# Mutating a nanobody against a DUF4242 protein

The target is a DUF4242 domain-containing protein from an Actinomycetota bacterium, or possibly one domain of that protein.

Target sequence: MGYYMLFQHSPGAASDTPLGIHVRKADVNALCVFSSGEAAATARDAAAPDYYMEAVTPDDVVSLAAIHGVDVVALDAYQAKPTTLVRTVDVVEALTS

The binder is a nanobody (VHH) of 120 residues, whose framework carries the loops CDR1, CDR2 and CDR3.

Starting sequence: QVQLQESGGGLVQAGGSLRLSCAASGSTSNIFTMGWYRQAPGKEREQVAGITSDGTTNYADSVKGRFTISRDNDTVYLQMNSLKPEDTAVYYCAAHVIYRGRPPTLDYYWGQGTQVTVSS

Folding the sequences together gives this model.
């Protein structure tokens, strides 16, 4: 089992731009992370057709969140089931349990 | 922006059926997922079923095979068959709205809830 993220190619940047989402009720910007390739593909097709999928580890997620100034991860957005919000300080434990 | 109105709750004997309805109004064109959640006294709110605008569904394991979610435009239905006392809860309709932007914006809207009580 692995995790996935979606990225837009960003020439000239230190890293490609990961898909994020603003969650209005919580007034927070979150990094989108997916618990399966199928979930990531659904989100790509729904909201980000130009993005590419890449497998990531929980440590990759933490590093990317720090690079992009994001404190929250949105797990499995754009699905029929609810999105889970995880604070980045909890990501390694939440995603490795 | 989005208003949700549930109906169809009530008291029913175990083994019976109920059909819940939820009508969405307002700015409904950006609704990505509609669904049903429930909350029993002293418990956390849990997802029961969800359906996307393209018809993809999800069900909690506890209701698979007994409950069916369906959608007709901006109205979502939950057909509940073979009801058990443990299905007793307030059932809430929910809508997940995605607004385009950079980044996209996720918003959540909830109905006021409808009581379902299943007697032994």
């Amino acid at each position: 089992m692995g995790y996935y993220m979606l990225f837009q190619h960003s020439p000239g940047a230190a890293s490609d731009t990961p898909l994020g989402i603003h969650v209005r009720k919580a007034d927070v910007n979150a990094l989108c992370v997916f618990s399966s390739g199928e979930a990531a593909a659904t989100a790509r097709d729904a909201a980000a057709p130009d993005y590419y999928m890449e497998a990531v580890t929980p440590d990759d997620v933490v590093s990317l969140a720090a690079i992009h100034g994001v404190d929250v991860v949105a797990l499995d957005a754009y699905q029929a089931k609810p999105t889970t919000l995880v604070r980045t300080v909890d990501v390694v434990e939440a995603l490795t349990s | 922006q989005v208003q949700l109105q549930e109906s169809g709750g009530g008291l029913v004997q175990a083994g019976g059926s109920l059909r819940l309805s939820c009508a969405a109004s307002g700015s409904t064109s950006n609704i990505f997922t509609m669904g049903w959640y429930r909350q029993a006294p002293g418990k956390e709110r849990e997802q029961v079923a969800g359906i996307t605008s393209d018809g993809t569904t999800n069900y909690a394991d506890s209701v698979k095979g007994r409950f069916t979610i369906s959608r007709d435009n901006d109205t979502v239905y939950l057909q509940m068959n073979s009801l058990k006392p443990e299905d007793t809860a307030v059932y809430y309709c929910a809508a997940h709205v995605i607004y385009r932007g950079r980044p996209p914006t996720l918003d959540y809207y909830w109905g006021q809830g409808t009581q379902v009580t299943v007697s032994s």

The site on the target takes in strand residues Gly20 to Val23, Asn29 and Leu85, helical residues Arg24, Lys25 and Ala46, and a loop from Ala77 to Thr83. Numbering runs sequentially along each chain and follows no antibody scheme.

All structures and changes in binding here come from computation, not measurement. Each design is compared with the baseline, the best design so far.

## 1. What does L106I do in CDR3?

The starting nanobody cannot be placed reliably on the target, so its Leu106 has no known partners. Predicted affinity decreases. Isoleucine moves the side chain's branch nearer the backbone, but the mutant's position is also uncertain, and no contact explains the result.

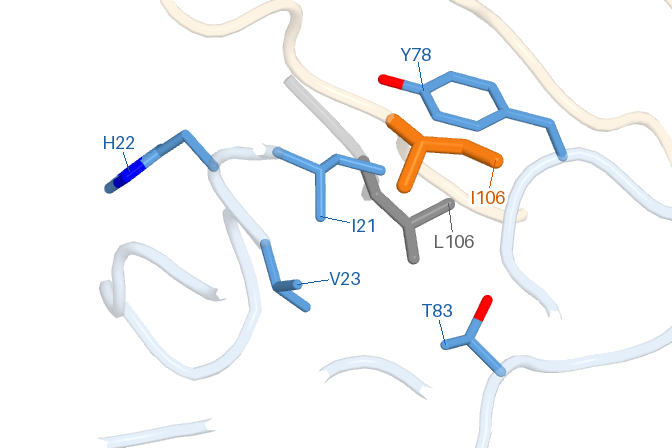
L106I, with the old side chain in gray, the new one in orange, and target Ile21, His22, Val23, Tyr78 and Thr83 in blue. Each close-up shows one of several predicted models, with close polar atoms joined by dashes; a bond that most other predictions lack is treated as absent in the text.

## 2. How does D107H fare?

A mostly neutral ring replaces the negative charge of CDR3's Asp107, whose contacts are unknown. The result is a predicted loss. The complex remains too uncertain to show why.

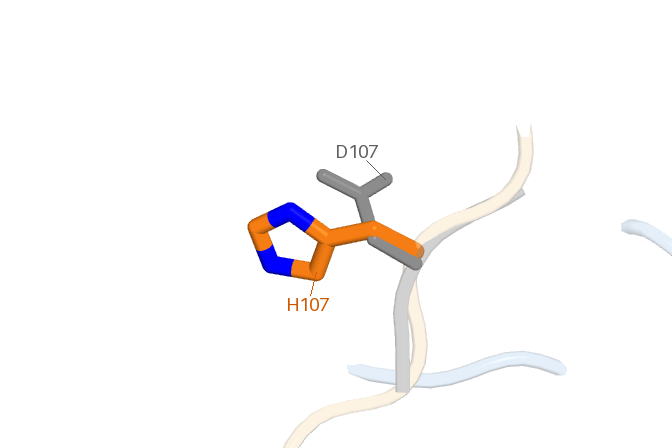
D107H, with the old binder laid onto the new pose and no target residue close enough to draw.

## 3. What follows from P104T?

Pro104 restricts the CDR3 backbone and has no assignable partners. With threonine, computed binding goes down. Added flexibility could be responsible, though no dependable structure supports that idea.

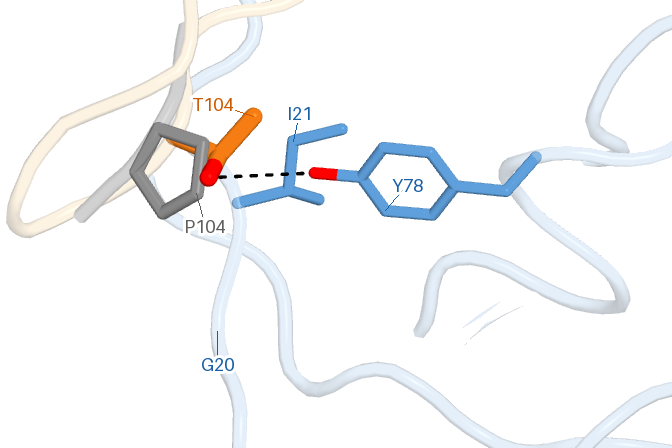
P104T beside target Gly20, Ile21 and Tyr78.

## 4. What does G50E+N58E+Y108L change?

CDR2 gains acidic side chains at Gly50 and Asn58, while CDR3 loses the ring of Tyr108, all without known contacts. The predicted effect is negative. Docking stays unresolved, and the mutations cannot be judged separately.

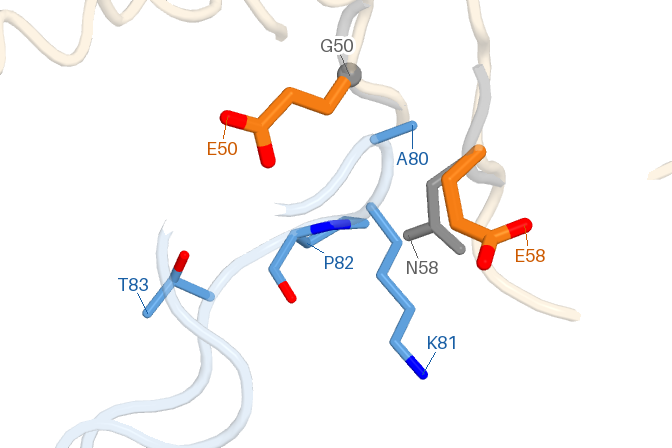
N58E and G50E near target Ala80 to Thr83, with the old binder laid onto the new pose.

## 5. How does I51T+P103K+L106P compare?

Ile51 in CDR2 becomes polar, and CDR3 trades Pro103 for lysine and Leu106 for proline, with the original contacts unknown. Predicted affinity decreases. Neither complex is clear enough to suggest a cause.

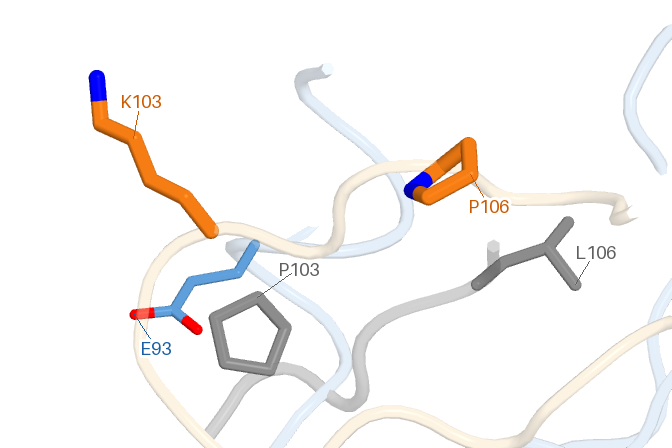
L106P and P103K with target Glu93, the old binder laid onto the new pose.

## 6. What comes of G50M+H96L+Y108W?

More hydrophobic residues replace Gly50 in CDR2 and His96 and Tyr108 in CDR3, none with established partners. Together they bring a predicted loss, which goes unexplained because the nanobody still has no settled position.

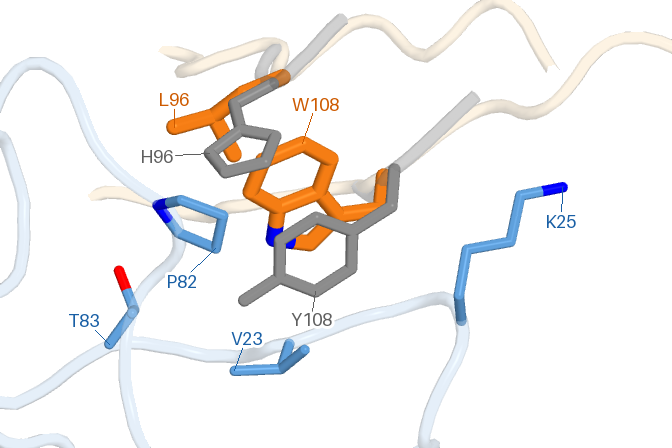
Y108W and H96L near target Val23, Lys25, Pro82 and Thr83.

## 7. What is the effect of Y99N?

A small amide takes the place of CDR3's aromatic Tyr99, whose contacts are undetermined. Computed binding goes down. No trustworthy interface emerges to account for it.

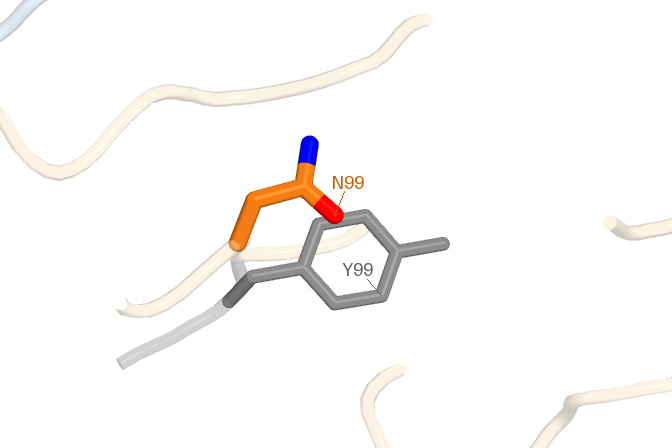
Y99N, with the old binder laid onto the new pose and no target residue within drawing range.

## 8. How does T33I+T56G+Y108L fare?

This design removes the hydroxyls of Thr33 in CDR1, Thr56 in CDR2 and Tyr108 in CDR3, whose partners are unknown. The predicted effect is negative, for reasons the uncertain model cannot reveal. The starting sequence remains the baseline.

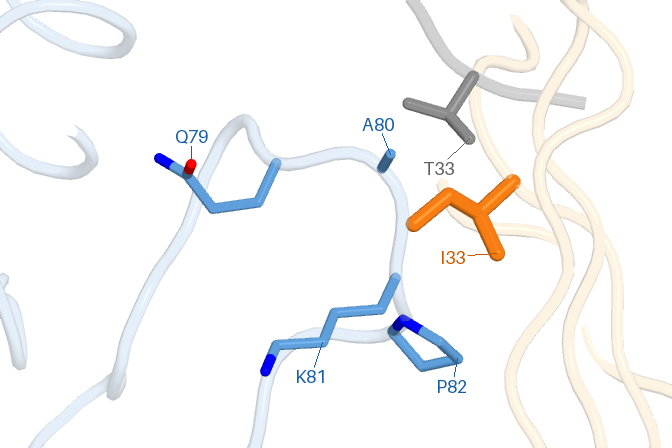
T33I beside target Gln79 to Pro82.

## 9. What does H96E do?

Negatively charged glutamate replaces CDR3's His96, which has no established contacts. Predicted affinity increases sharply, and this design becomes the baseline.

The nanobody now takes a well-defined position, with Glu96 hydrogen-bonded to target Thr83. A carboxylate is a good acceptor for a threonine hydroxyl, so this bond plausibly anchors CDR3 to the target's loop.

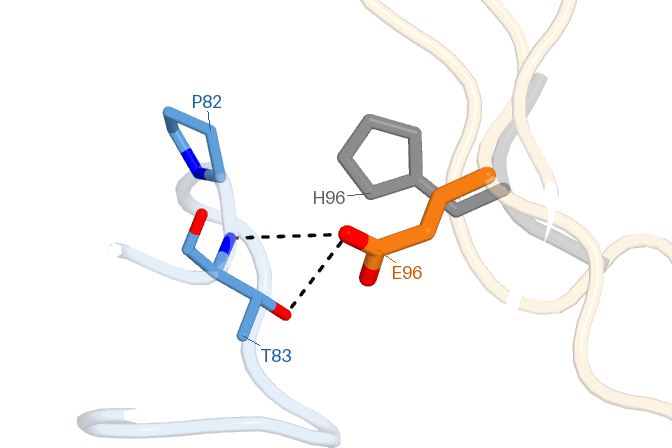
H96E beside target Pro82 and Thr83.

## 10. What follows from L106T?

In the baseline, CDR3's Leu106 rests against target Ile21, Val23 and Thr83, while its backbone hydrogen-bonds to those of target His22 and Arg24. Threonine brings a large predicted loss.

The docking becomes uncertain again. A short polar side chain probably covers this mostly nonpolar patch poorly. Threonine also branches close to the backbone, like the isoleucine in design 1, so shape may matter too.

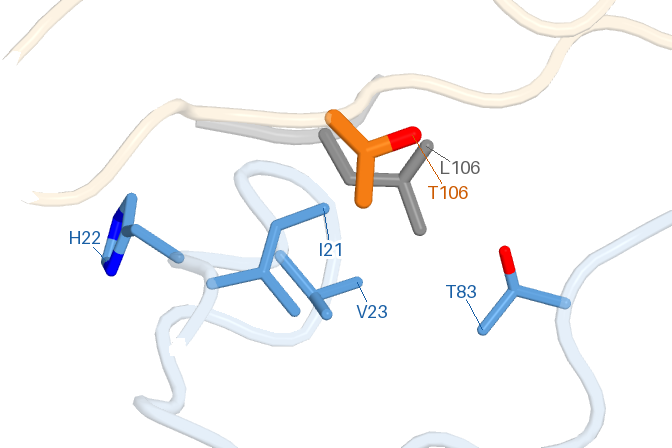
L106T among target Ile21, His22, Val23 and Thr83.

## 11. What does P104T do with Glu96 present?

The binder's Pro104 now lies against target Ile21 and shares a backbone hydrogen bond with target His22. Computed binding goes down steeply.

The mutant has no reliable placement. Proline is favored on both backgrounds tested, perhaps because its ring holds CDR3 in a shape suited to pairing with the target's strand.

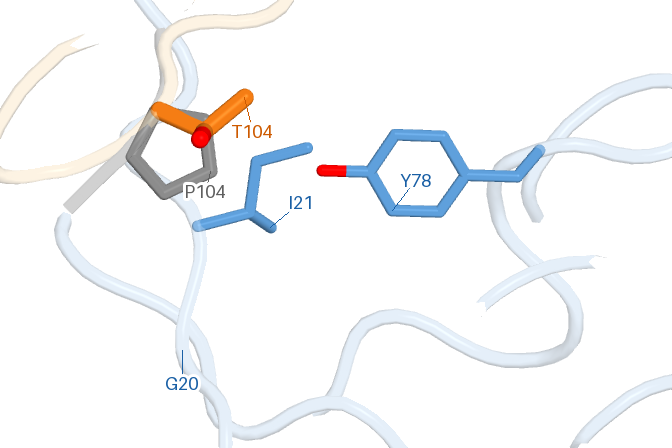
P104T near target Gly20, Ile21 and Tyr78.

## 12. How does I98Y compare?

Ile98 in CDR3 sits against target Tyr78. Tyrosine gives a large predicted gain and joins H96E in the baseline.

Tyr98 contacts target Ile21, Ala77 and Tyr78, and hydrogen-bonds to Thr83 and the backbone of Tyr78. A long ring with a polar tip seems to suit a spot offering both nonpolar surface and hydrogen-bond partners. That apparently outweighs the lost contact between binder Leu106 and target Val23.

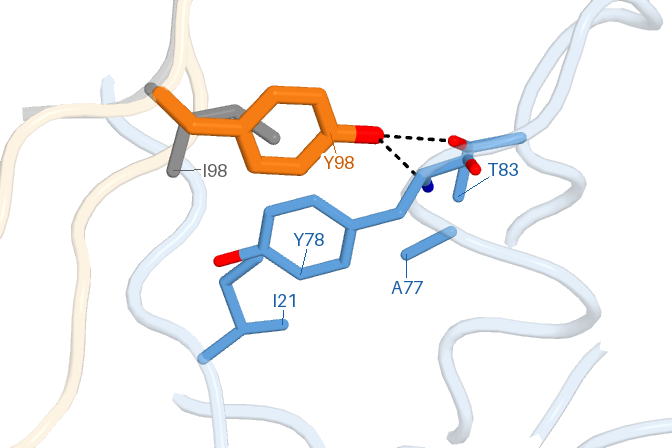
I98Y among target Ile21, Ala77, Tyr78 and Thr83.

## 13. What is the effect of Y99L?

Tyr99 in CDR3 leans on target Arg24. With leucine, predicted affinity decreases.

Leu99 only grazes the arginine, which may favor a flat aromatic neighbor. Asparagine also fares worse than tyrosine in design 7, before any interface is defined, so the ring might additionally support the loop's shape.

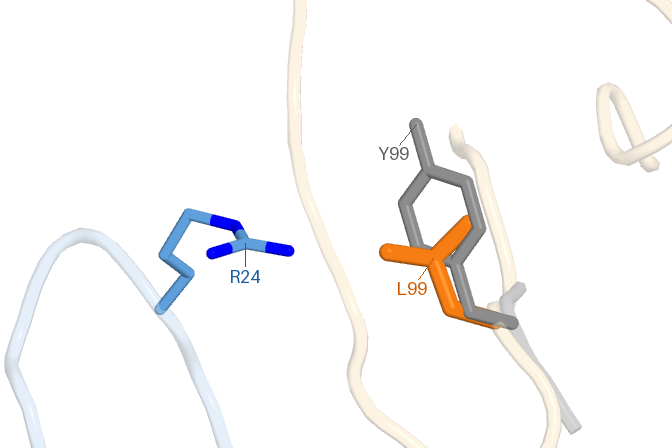
Y99L beside target Arg24.

## 14. What does R102K change?

Arg102 in CDR3 makes only glancing contact with target Gln8, Asp50 and Tyr51. Computed binding is essentially unchanged, and the baseline keeps arginine.

Lys102 retains the positive charge but has no persistent partner, suggesting that those light contacts contribute little.

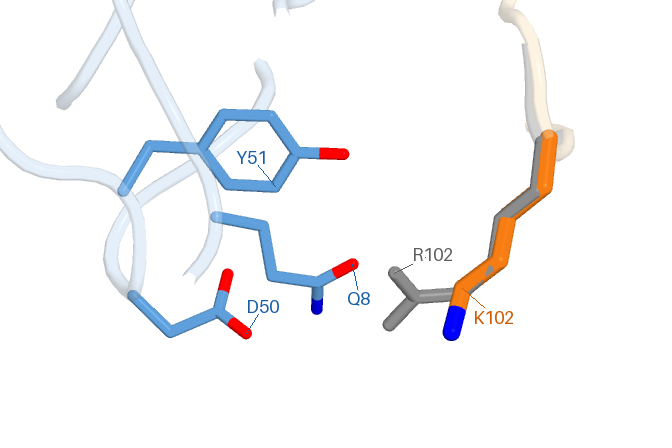
R102K near target Gln8, Asp50 and Tyr51.

## 15. What comes of F32I+E96L+Y98W?

Phe32 in CDR1 touches target Ala46 and Tyr78. In CDR3, Glu96 bonds to the side chain and backbone of target Thr83, and Tyr98 bridges target Ile21 and the loop around Tyr78. The predicted effect is strongly negative.

The complex loses its definition. Leucine cannot make glutamate's side-chain hydrogen bonds, tryptophan lacks tyrosine's hydroxyl, and isoleucine offers less surface than phenylalanine. Any of these could contribute.

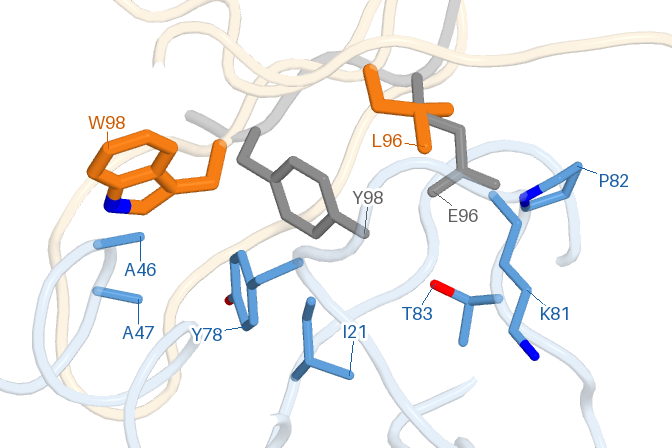
Y98W and E96L with target residues including Ile21, Ala46, Tyr78 and Thr83.

## 16. How does T56I fare?

Thr56 in CDR2 just brushes target Ala80. Predicted affinity stays about level, so the mutation is not kept.

Ile56 makes the same faint contact. The position probably lies too near the rim for extra hydrophobic surface to matter.

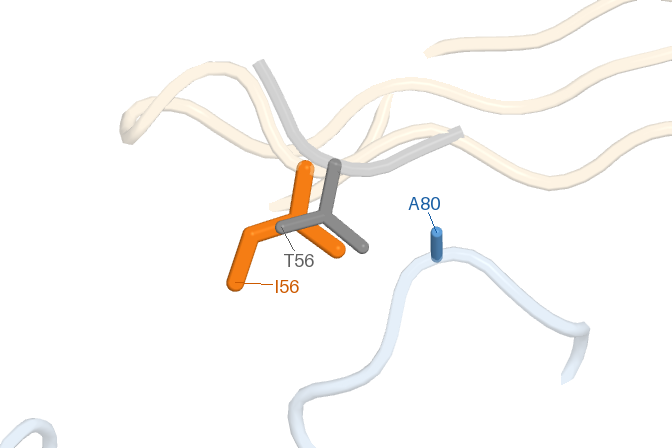
T56I beside target Ala80.

## 17. What does T33V+D54G+L106W do?

Thr33 in CDR1 touches target Ala80 and hydrogen-bonds to the backbone of Gln79, while Asp54 in CDR2 has no lasting partner. Leu106 in CDR3 contacts target Ile21 and Thr83 and pairs with the backbones of His22 and Arg24. Computed binding goes up, and all three mutations enter the baseline.

Trp106 keeps leucine's interactions and also reaches target Val23 and Leu85. Val33 still touches Ala80 but loses the hydrogen bond, and Gly54 remains without a partner. Elsewhere, binder Phe32, Pro103 and Asp107 gain contact with target Gln79, His22 and Lys25, respectively. Binder Thr52 no longer rests on Gln79, nor Tyr99 on Arg24.

Fuller coverage of the hydrophobic patch by tryptophan is a plausible reason, but no design separates it from the other mutations.

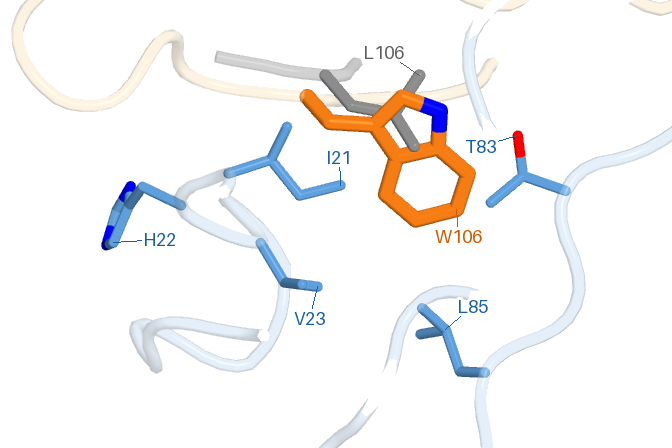
L106W among target Ile21, His22, Val23, Thr83 and Leu85.

## 18. What follows from T56D+Y98Q+Y108W?

Thr56 in CDR2 skims target Ala80. In CDR3, Tyr98 contacts target Ile21, Ala77 and Tyr78 and bonds to the Tyr78 backbone, while Tyr108 lies along target Lys25 and bonds to it through its own backbone. Predicted affinity decreases greatly, and the baseline stands.

No dependable interface remains. Losing the Tyr98 ring is a possible cause, although the new charge at 56 or the bulk at 108 could also matter.

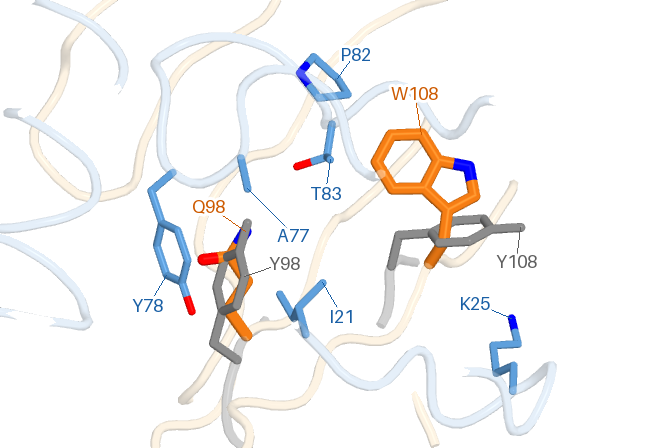
Y98Q and Y108W with target residues including Ile21, Lys25, Tyr78 and Thr83.

## Which design comes out best?

Design 17, carrying T33V+D54G+H96E+I98Y+L106W, is the best overall. It has a confidently modelled interface and a large predicted gain in affinity over the start.

Final sequence: QVQLQESGGGLVQAGGSLRLSCAASGSTSNIFVMGWYRQAPGKEREQVAGITSGGTTNYADSVKGRFTISRDNDTVYLQMNSLKPEDTAVYYCAAEVYYRGRPPTWDYYWGQGTQVTVSS

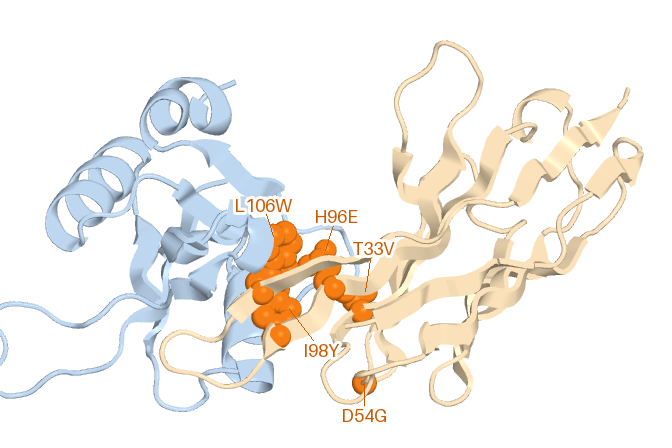
The final complex, with the target in pale blue, the binder in pale orange, and side chains that differ from the start as orange spheres.

## What does this target want from a binder?

The predictions favor a CDR3 that engages both the target's Ile21 to Lys25 stretch and its Ala77 to Thr83 loop. Single mutations give the clearest support to glutamate at binder position 96, accepting hydrogen bonds from Thr83, and to tyrosine at 98, combining ring packing with a bond to the Tyr78 backbone. They also favor proline at 104 and a sizable hydrophobic residue at 106, where the backbones pair. Tryptophan covers the most target residues there, though it is tested only in combination.

Other modelled contacts are less well tested. Binder Asp107 forms salt bridges with target Arg24 and Lys25, binder Tyr108 lies along Lys25, and binder Phe32 covers target Ala46, Tyr78 and Gln79. The nanobody's Val33, Thr52 and Asn58, with framework Tyr37 and Gln47, cradle target Ala80 to Pro82.

The predictions argue against threonine at 104, threonine or isoleucine at 106, histidine at 107, and leucine or asparagine at 99. They also disfavor the tested combinations that replace Glu96 or Tyr98, while the single swaps at peripheral positions 56 and 102 make little computed difference.